# Minibinder mutations against a putative restriction endonuclease domain

The target is a putative restriction endonuclease domain-containing protein from Cyanophyceae.

Target sequence: MIAQPQNLTLSPQEYLNLEAASETKHEYYQGEVYAMAGATQAHGLITLNLGTLFRQQLRGQDCRPFVTDIKVNIETGACYFYPDVVVTCDPRDQNLMAALVNYPVLIAEVLSETTESLDRGRKFIAYQKLDSLQYYLLVSQTEARLECYHRQAPQQWLLTTYKTGDTLIIPGLNFTCAIADIYEDVNLG

Starting binder: GEYDRMTPEQQRRYDENGGKIPDPKIELLYQLIPVMKQKIVDLRAEYDRVYNYGDGDGAPQRLAELAEEIVASQAMLASAEERYAAALQ

Predicted structure:
Amino acid sequence: MIAQPQNLTLSPQEYLNLEAASETKHEYYQGEVYAMAGATQAHGLITLNLGTLFRQQLRGQDCRPFVTDIKVNIETGACYFYPDVVVTCDPRDQNLMAALVNYPVLIAEVLSETTESLDRGRKFIAYQKLDSLQYYLLVSQTEARLECYHRQAPQQWLLTTYKTGDTLIIPGLNFTCAIADIYEDVNLG
Amino acid sequence: GEYDRMTPEQQRRYDENGGKIPDPKIELLYQLIPVMKQKIVDLRAEYDRVYNYGDGDGAPQRLAELAEEIVASQAMLASAEERYAAALQ
Repeated sequence: MIAQPQNLTLSPQEYLNLEAASETKHEYYQGEVYAMAGATQAHGLITLNLGTLFRQQLRGQDCRPFVTDIKVNIETGACYFYPDVVVTCDPRDQNLMAALVNYPVLIAEVLSETTESLDRGRKFIAYQKLDSLQYYLLVSQTEARLECYHRQAPQQWLLTTYKTGDTLIIPGLNFTCAIADIYEDVNLG
Repeated sequence: GEYDRMTPEQQRRYDENGGKIPDPKIELLYQLIPVMKQKIVDLRAEYDRVYNYGDGDGAPQRLAELAEEIVASQAMLASAEERYAAALQ
């Protein structure tokens, strides 16, 4: 019998039931539930700009971008996260009634001071367990800078850093955009 | 002090909990209980709807799925209630 404090962790199904009834979003990591912090206008605009660029260039294709409100399911409920942007091209994820994605090809996180270490650390480690994932983007909200981790092999990722003046190219999605477009109306000074 | 900064619900829980601030994990169990009660109510209503008005070849399978989900939800509720009661001792 597990000790009383260990009985306070939630199963994936318990988390999903709570989350479906919740007015605010929470992430799930191996039995532990975490409230998500609020976002700044810079965070929201960068997320919207990037989501819009994906939506425009993926129009008419089988790939779908989502922003902010769709969970990614990792290892059959070991983790549930809400990435700022997720793109899936898998027909098994084409269910308009679903609140989650199982097979994302691309995930992007807009960095904040409170979440950056998680996005670079344990969340990235968890996302790497998704066999479908080919691209992980970390987007700075304090300067016009984007880091793209491109999967070369199951355990190998190539990091490319982009800044103002550069063009982001994601060959697997036939996607390209100027870094400046991601930061439209985001006055970083 | 800290009591005055609590919401009315937090103050009520604080008073009921012998003057202790609730453990966040215990709070999650407390929140889960009414969620599961409502889910069971909703599932039973859907079961009755499909039983009374469902047609086509999919209704027996849907009824079986709903019955299974009701049983699983009842087990989850019982577990949450037991764990919550134990955590308060």

Every structure described here, and every gain, loss or lack of change in binding, is a computational estimate rather than a measurement.

## The binder's loop and the start of helix 2

Round 1 introduces p.Asp23Ile and p.Ala64Arg into the starting binder, and the result is predicted to bind far better. Loop residue Asp23 has no stable contact, whereas Ile23 hydrogen-bonds, backbone to backbone, with Val33 in a target strand. Isoleucine favors extended conformations, which may help this pairing. The binder repositions: its Asn17 reaches target Tyr34 and Arg122, and its Ile26 leaves target Leu8. Position 64 in helix 3 stays out of contact, although neither mutation is tested alone. This becomes the best design so far, the basis and comparison for each round until it is surpassed.

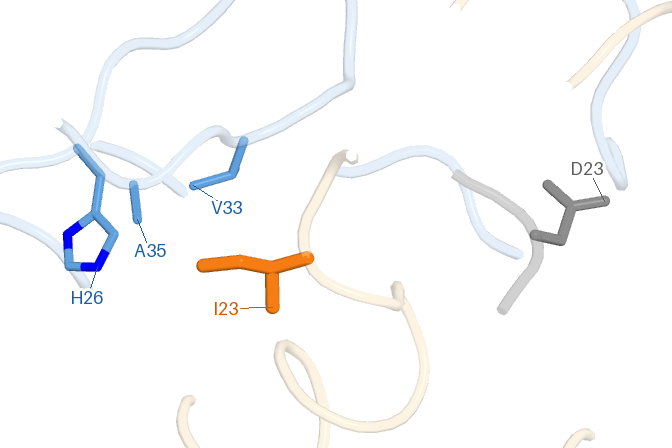
The p.Asp23Ile site near target His26, Val33 and Ala35, with the old side chain gray, the new one orange and target residues blue. Only one of the repeated predictions is pictured each time, with dashes for its possible hydrogen bonds; the text goes by what most predictions agree on, which may be fewer bonds.

Round 2 pairs p.Arg12His with p.Leu28Pro and is expected to give a weaker binder. Position 12 in helix 1 has no lasting contact either way. Leu28 in helix 2 lies against target Leu10, Leu18 and Val33; proline loses Leu18, and the binder moves. Lacking a backbone amide hydrogen, proline may also disturb the helix. Neither mutation is kept.

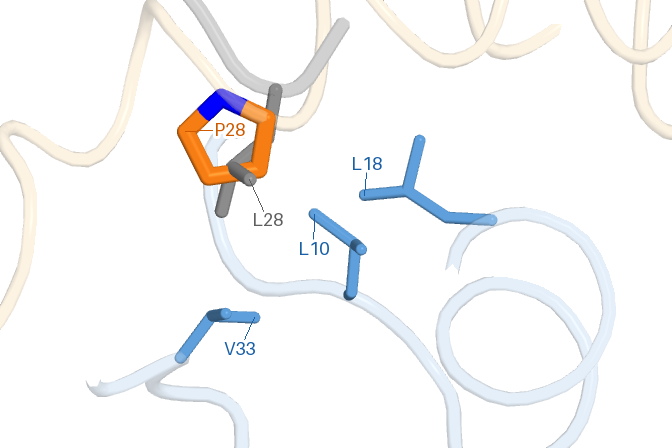
The p.Leu28Pro mutation beside target Leu10, Leu18 and Val33.

## Helical contacts around target Glu14 and Asn17

With p.Arg13Val, p.Met36Phe and p.Arg83Leu, round 3 is predicted to bind far worse and is discarded. No reliable complex emerges, so only the former contacts can be described. Binder Arg13 and Arg83 form salt bridges with target Glu32 and Glu14, respectively, and Met36 rests on target Asn17. Nonpolar replacements cannot preserve those charge pairs, but the cause is not isolated.

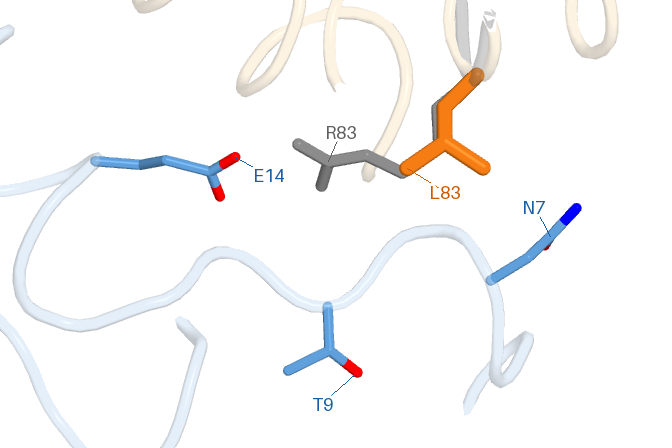
The p.Arg83Leu mutation, overlaid on the earlier pose, near target Asn7, Thr9 and Glu14.

Round 4 combines p.Arg13Ser, p.Met36Phe and p.Lys39Glu. A much weaker binder is expected, and the set is dropped. Ser13 gives up the bridge to target Glu32, and Glu39 only grazes target Asn17, to which the lysine donates a hydrogen bond. Phe36 touches target Glu14 as well as Asn17. Its bulky ring may suit this polar surface poorly, but it never appears without other mutations.

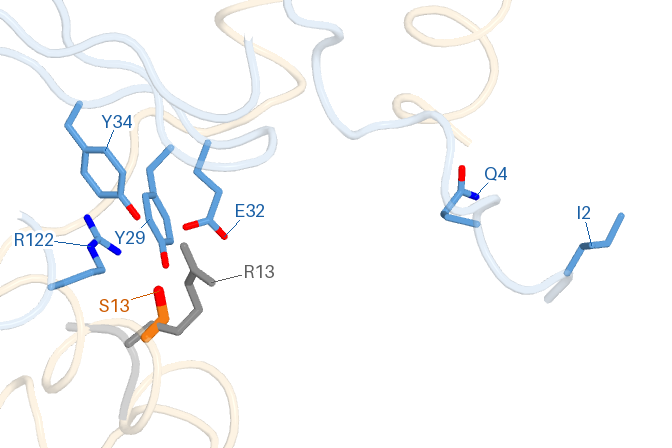
The p.Arg13Ser mutation with target Tyr29, Glu32 and Tyr34.

In round 5, p.Leu32Val and p.Ala87Ile yield a design predicted to bind worse, so neither is retained. Val32 keeps the leucine's contacts with target Glu14 and Leu18, while position 87 loses a marginal touch on target Leu8. The contacts explain little, though valine's shorter reach and lower helix propensity could contribute.

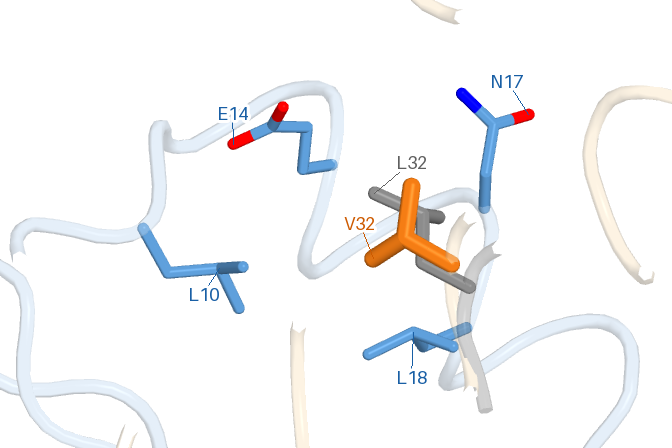
The p.Leu32Val mutation among target Leu10, Glu14, Asn17 and Leu18.

## The junction of the loop and helix 2

Round 6 applies p.Ile21Met, p.Ile23Arg and p.Lys25Tyr, is predicted to bind far worse, and is set aside. The variant has no dependable placement on the target. Beforehand, binder Ile21 brushes target Tyr34, Ile23 pairs with Val33, and Lys25 lies along Leu8 and Thr9. Arginine may support the backbone pairing less well than isoleucine, but the effects cannot be separated.

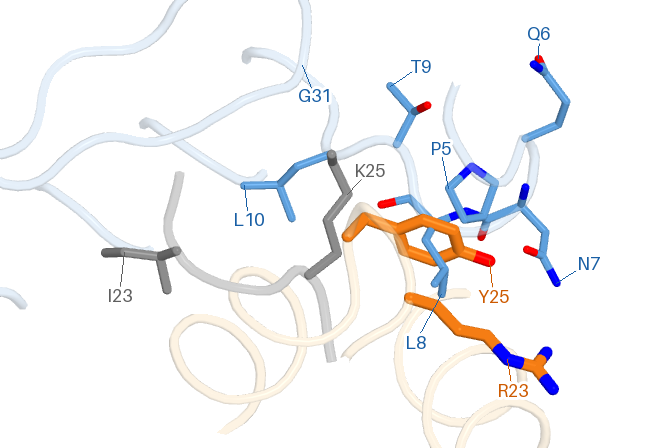
The p.Lys25Tyr and p.Ile23Arg mutations, overlaid on the earlier pose, near target Leu8, Thr9 and Leu10.

The mutations of round 7 are p.Ile23Met, p.Leu28Tyr and p.Leu32Val. This variant is expected to be a far weaker binder and goes no further. Its bound arrangement is uncertain. Besides altering the residue paired with target Val33, it replaces both leucines that meet target Leu18, and tyrosine may be too large for the nonpolar site at position 28.

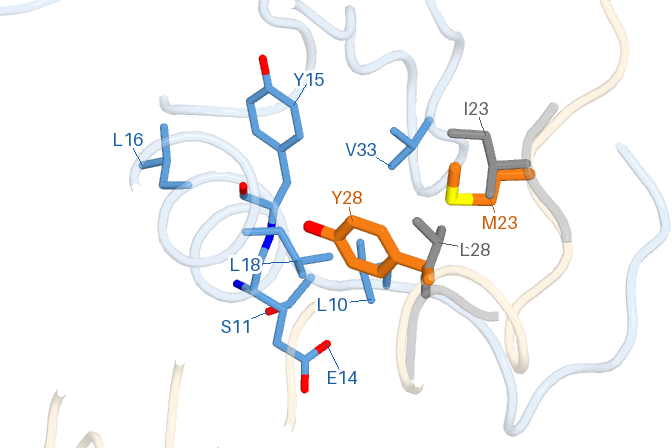
The p.Leu28Tyr and p.Ile23Met mutations, overlaid on the earlier pose, with target Leu10, Leu18 and Val33.

Round 8 brings together p.Ile23Asn, p.Lys25Tyr and p.Gln31Arg, and is predicted to bind much worse; none is adopted. Again, no trustworthy complex is obtained. The original Gln31 only skims target Leu18. Rounds 6 to 8 all replace Ile23, which suggests, without proving, that its branched side chain supports the pairing with target Val33.

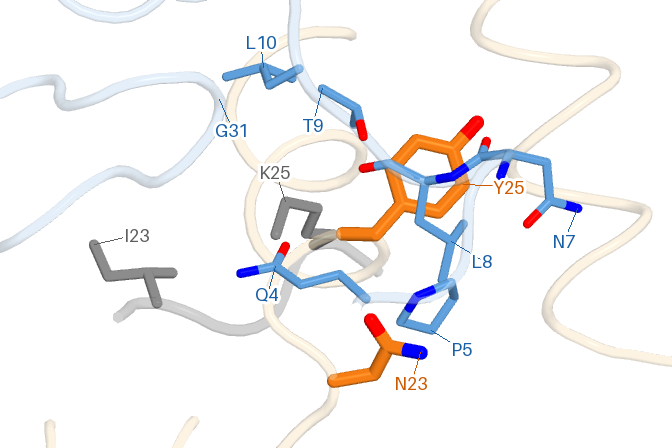
The p.Lys25Tyr and p.Ile23Asn mutations, overlaid on the earlier pose, beside target Asn7, Leu8 and Thr9.

## Helix 2 and its flanking helices

For round 9, p.Glu9Phe and p.Met76Glu are expected to make a weaker binder, and both are abandoned. Phe9 in helix 1 gains contact with target Gln6. In helix 3, Met76 lies against target Gln13 and Glu14; glutamate instead hydrogen-bonds to target Asn17 but brings a negative charge close to Glu14. That repulsion plausibly outweighs the gains.

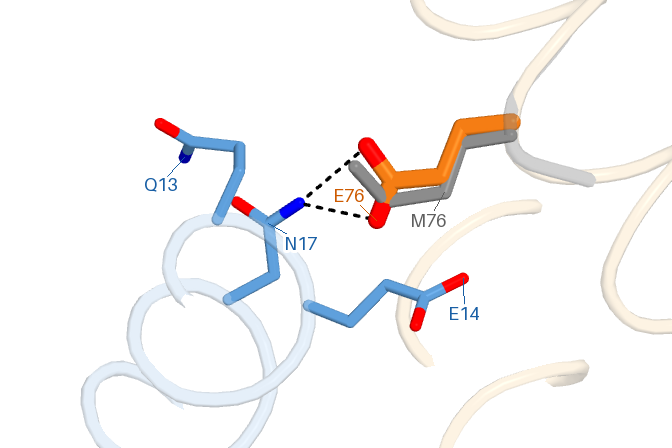
The p.Met76Glu mutation facing target Gln13, Glu14 and Asn17.

Round 10, with p.Glu9Lys and p.Arg13Pro, is predicted to bind about as well as the best design so far, which stays in place. Position 9 has no persistent contact, and Pro13 loses the salt bridge to target Glu32. That bridge therefore seems dispensable, making the other mutations in rounds 3 and 4 likelier causes of those losses.

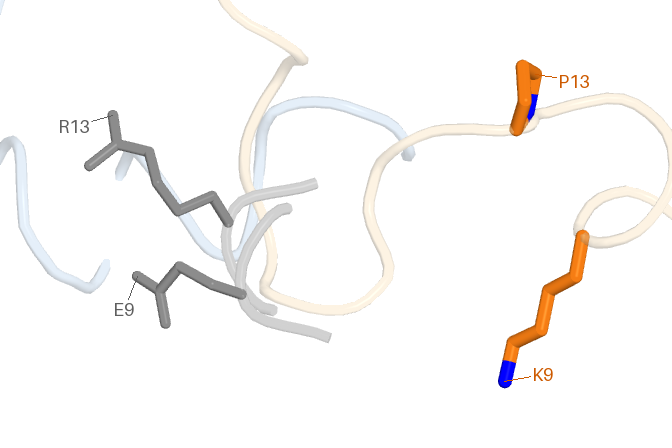
The p.Arg13Pro and p.Glu9Lys mutations, with no target residue close enough to be drawn.

Round 11 introduces p.Lys25Ile and p.Met76Arg. The design is expected to be a much weaker binder and is not kept. Ile25 meets target Asn7, Leu8 and Leu10, while Arg76 leaves Gln13 and Glu14 for Asn17. As the binder shifts, its Leu28, Leu32 and Met36 lose target Leu10, Glu14 and Asn17, respectively. Displacement of helix 2 may be the cost, though either mutation could cause it.

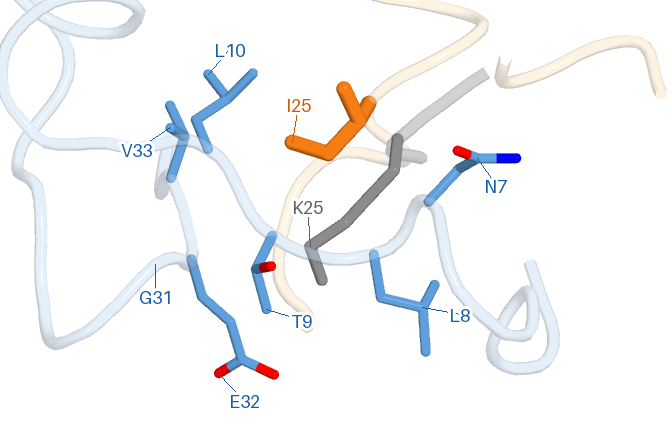
The p.Lys25Ile mutation near target Asn7, Leu8, Thr9 and Leu10.

Carrying p.Leu32Glu, p.Met36Leu and p.Met76Asn, the round 12 variant is predicted to bind far worse and is rejected. It cannot be placed with confidence. The original side chains together cover target Gln13, Glu14, Asn17 and Leu18. Glutamate at binder position 32 would put a charge beside acidic Glu14 and nonpolar Leu18, a likely contributor to the loss.

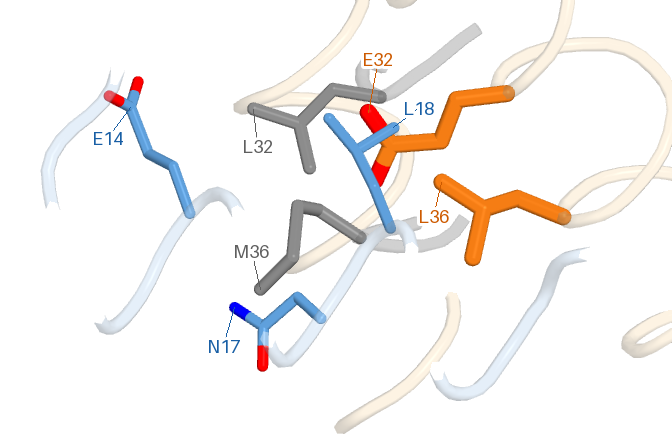
The p.Leu32Glu and p.Met36Leu mutations with target Glu14, Asn17 and Leu18.

In round 13, p.Glu9Thr and p.Lys25Arg leave predicted binding essentially unchanged and are not carried forward. Position 9 remains out of contact. Arg25 stays against target Leu8 and Thr9, adding a hydrogen bond to the Leu8 backbone and a salt bridge with target Glu32. These polar gains may merely offset the cost of shedding water.

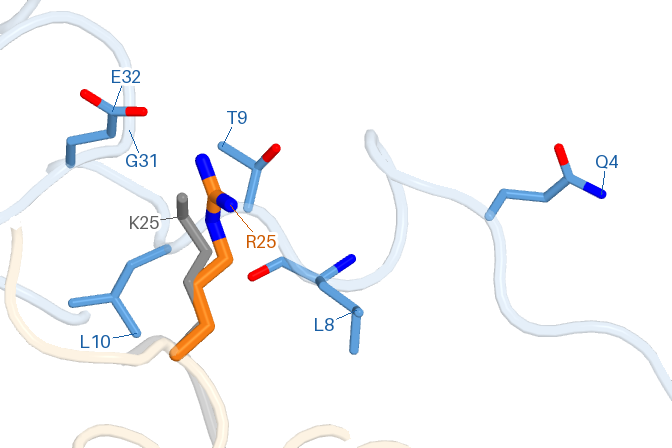
The p.Lys25Arg mutation beside target Leu8, Thr9 and Glu32.

## The surface around target Val33 and Tyr34

Round 14 tests p.Ile21Leu and p.Leu28Thr, giving a binder of similar expected strength that is not adopted. Leu21, like isoleucine, only brushes target Tyr34. Thr28 preserves contact with target Leu10, Leu18 and Val33. Binder Leu32 loses Leu18, but binder Leu29 reaches target Leu8 and Leu10, perhaps compensating for the smaller residue.

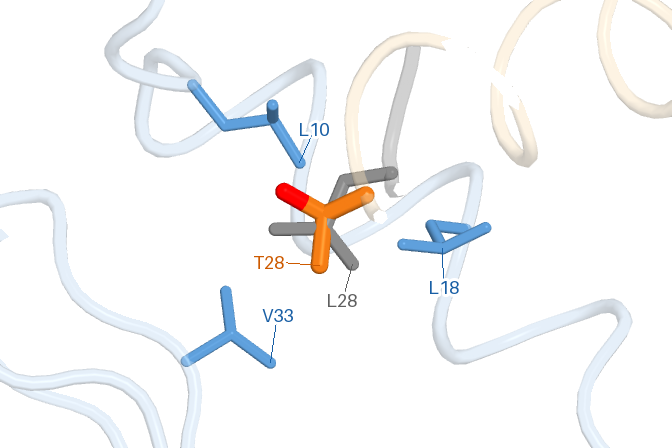
The p.Leu28Thr mutation against target Leu10, Leu18 and Val33.

With p.Lys20Arg and p.Gln31Arg, round 15 is predicted to bind neither better nor worse, so the best design so far stands. Loop residue Arg20 keeps the lysine's contact with target Tyr34 and adds a salt bridge to Glu27, while binder Glu16 pairs with target Arg122. Arg31 only grazes target Leu18 and His26. Once more, added charge pairs bring no clear benefit.

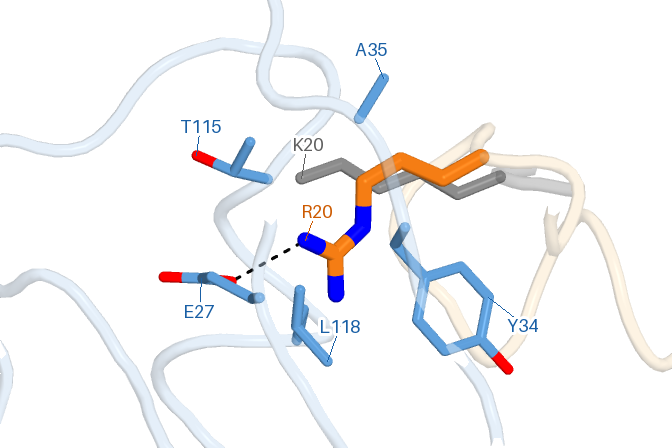
The p.Lys20Arg mutation near target Glu27, Tyr34 and Ala35.

Round 16 combines p.Asn17Met, p.Lys20Arg and p.Lys25Tyr. It is expected to be a stronger binder and becomes the best design so far. Met17 in helix 1 trades hydrogen bonds to target Tyr34 and Arg122 for nonpolar contact with Tyr29, Tyr34 and Leu118. Tyr25 extends along target Leu8, Thr9 and Leu10 and hydrogen-bonds to the Asn7 backbone. Arg20 bridges to target Glu27 and bonds to the Ala35 backbone, although it approaches the like-charged Lys123.

Since Arg20 brings no gain in round 15, the added nonpolar contact is the likelier explanation, but no mutation is isolated. The tolerance of Tyr25 here also strengthens the suspicion on position 23 in rounds 6 and 8.

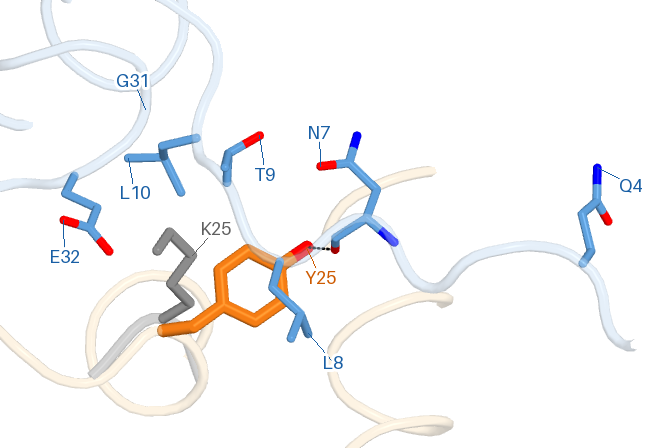
The p.Lys25Tyr mutation alongside target Asn7, Leu8, Thr9 and Leu10.

Round 17 adds p.Met17Phe, p.Leu32Tyr and p.Arg83Val to that design, is predicted to bind far worse, and is discarded. Phe17 keeps the methionine's partners and also reaches target Arg122. Tyr32 still meets target Glu14 and Leu18, but binder Leu28 loses Leu18, possibly through crowding. Val83 forfeits the salt bridge to Glu14. Crowding and the lost bridge could both contribute.

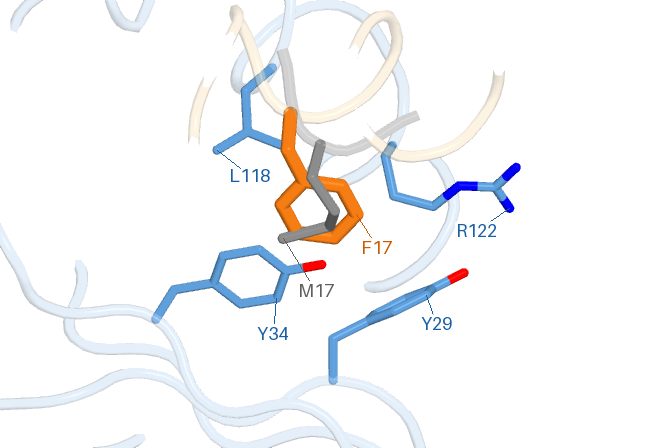
The p.Met17Phe mutation among target Tyr29, Tyr34, Leu118 and Arg122.

## The interface as a whole

The best design overall comes from round 16 and carries p.Asn17Met, p.Lys20Arg, p.Asp23Ile, p.Lys25Tyr and p.Ala64Arg. Its interface is modelled with confidence, and it is predicted to bind far better than the starting design.

Final binder: GEYDRMTPEQQRRYDEMGGRIPIPYIELLYQLIPVMKQKIVDLRAEYDRVYNYGDGDGAPQRLRELAEEIVASQAMLASAEERYAAALQ

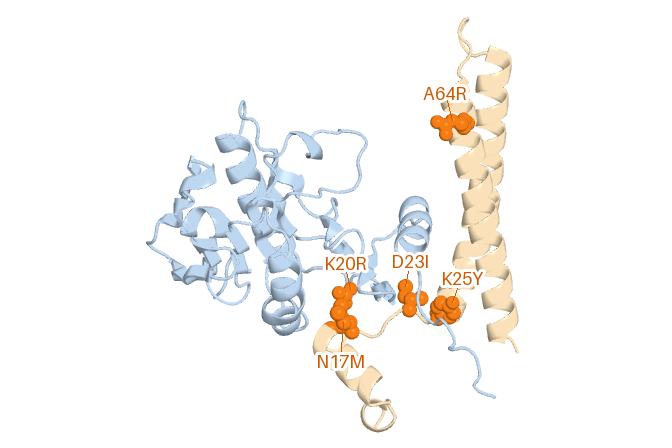
The final complex, with the target pale blue, the binder pale orange and side chains that differ from the start as orange spheres.

Although every inference rests on combined mutations, the predictions favor isoleucine at binder position 23, paired through its backbone with target Val33, and moderately sized nonpolar residues around target Leu18: leucine at 32 and leucine at 28, where threonine is tolerated. Flexible, uncharged methionines at 36 and 76 suit the target helix, with Lys39 bonded to its Asn17 and Arg83 paired with its Glu14. On the flanks, the predictions favor Met17 against target Tyr29, Tyr34 and Leu118, together with Arg20 near Glu27 and Tyr25 along Leu8 to Leu10.

They disfavor replacing Ile23, putting proline at 28, placing aromatic rings at 28, 32 or 36, and introducing acidic residues beside target Glu14. Salt bridges to target Glu27 or Glu32 appear to offer little by themselves.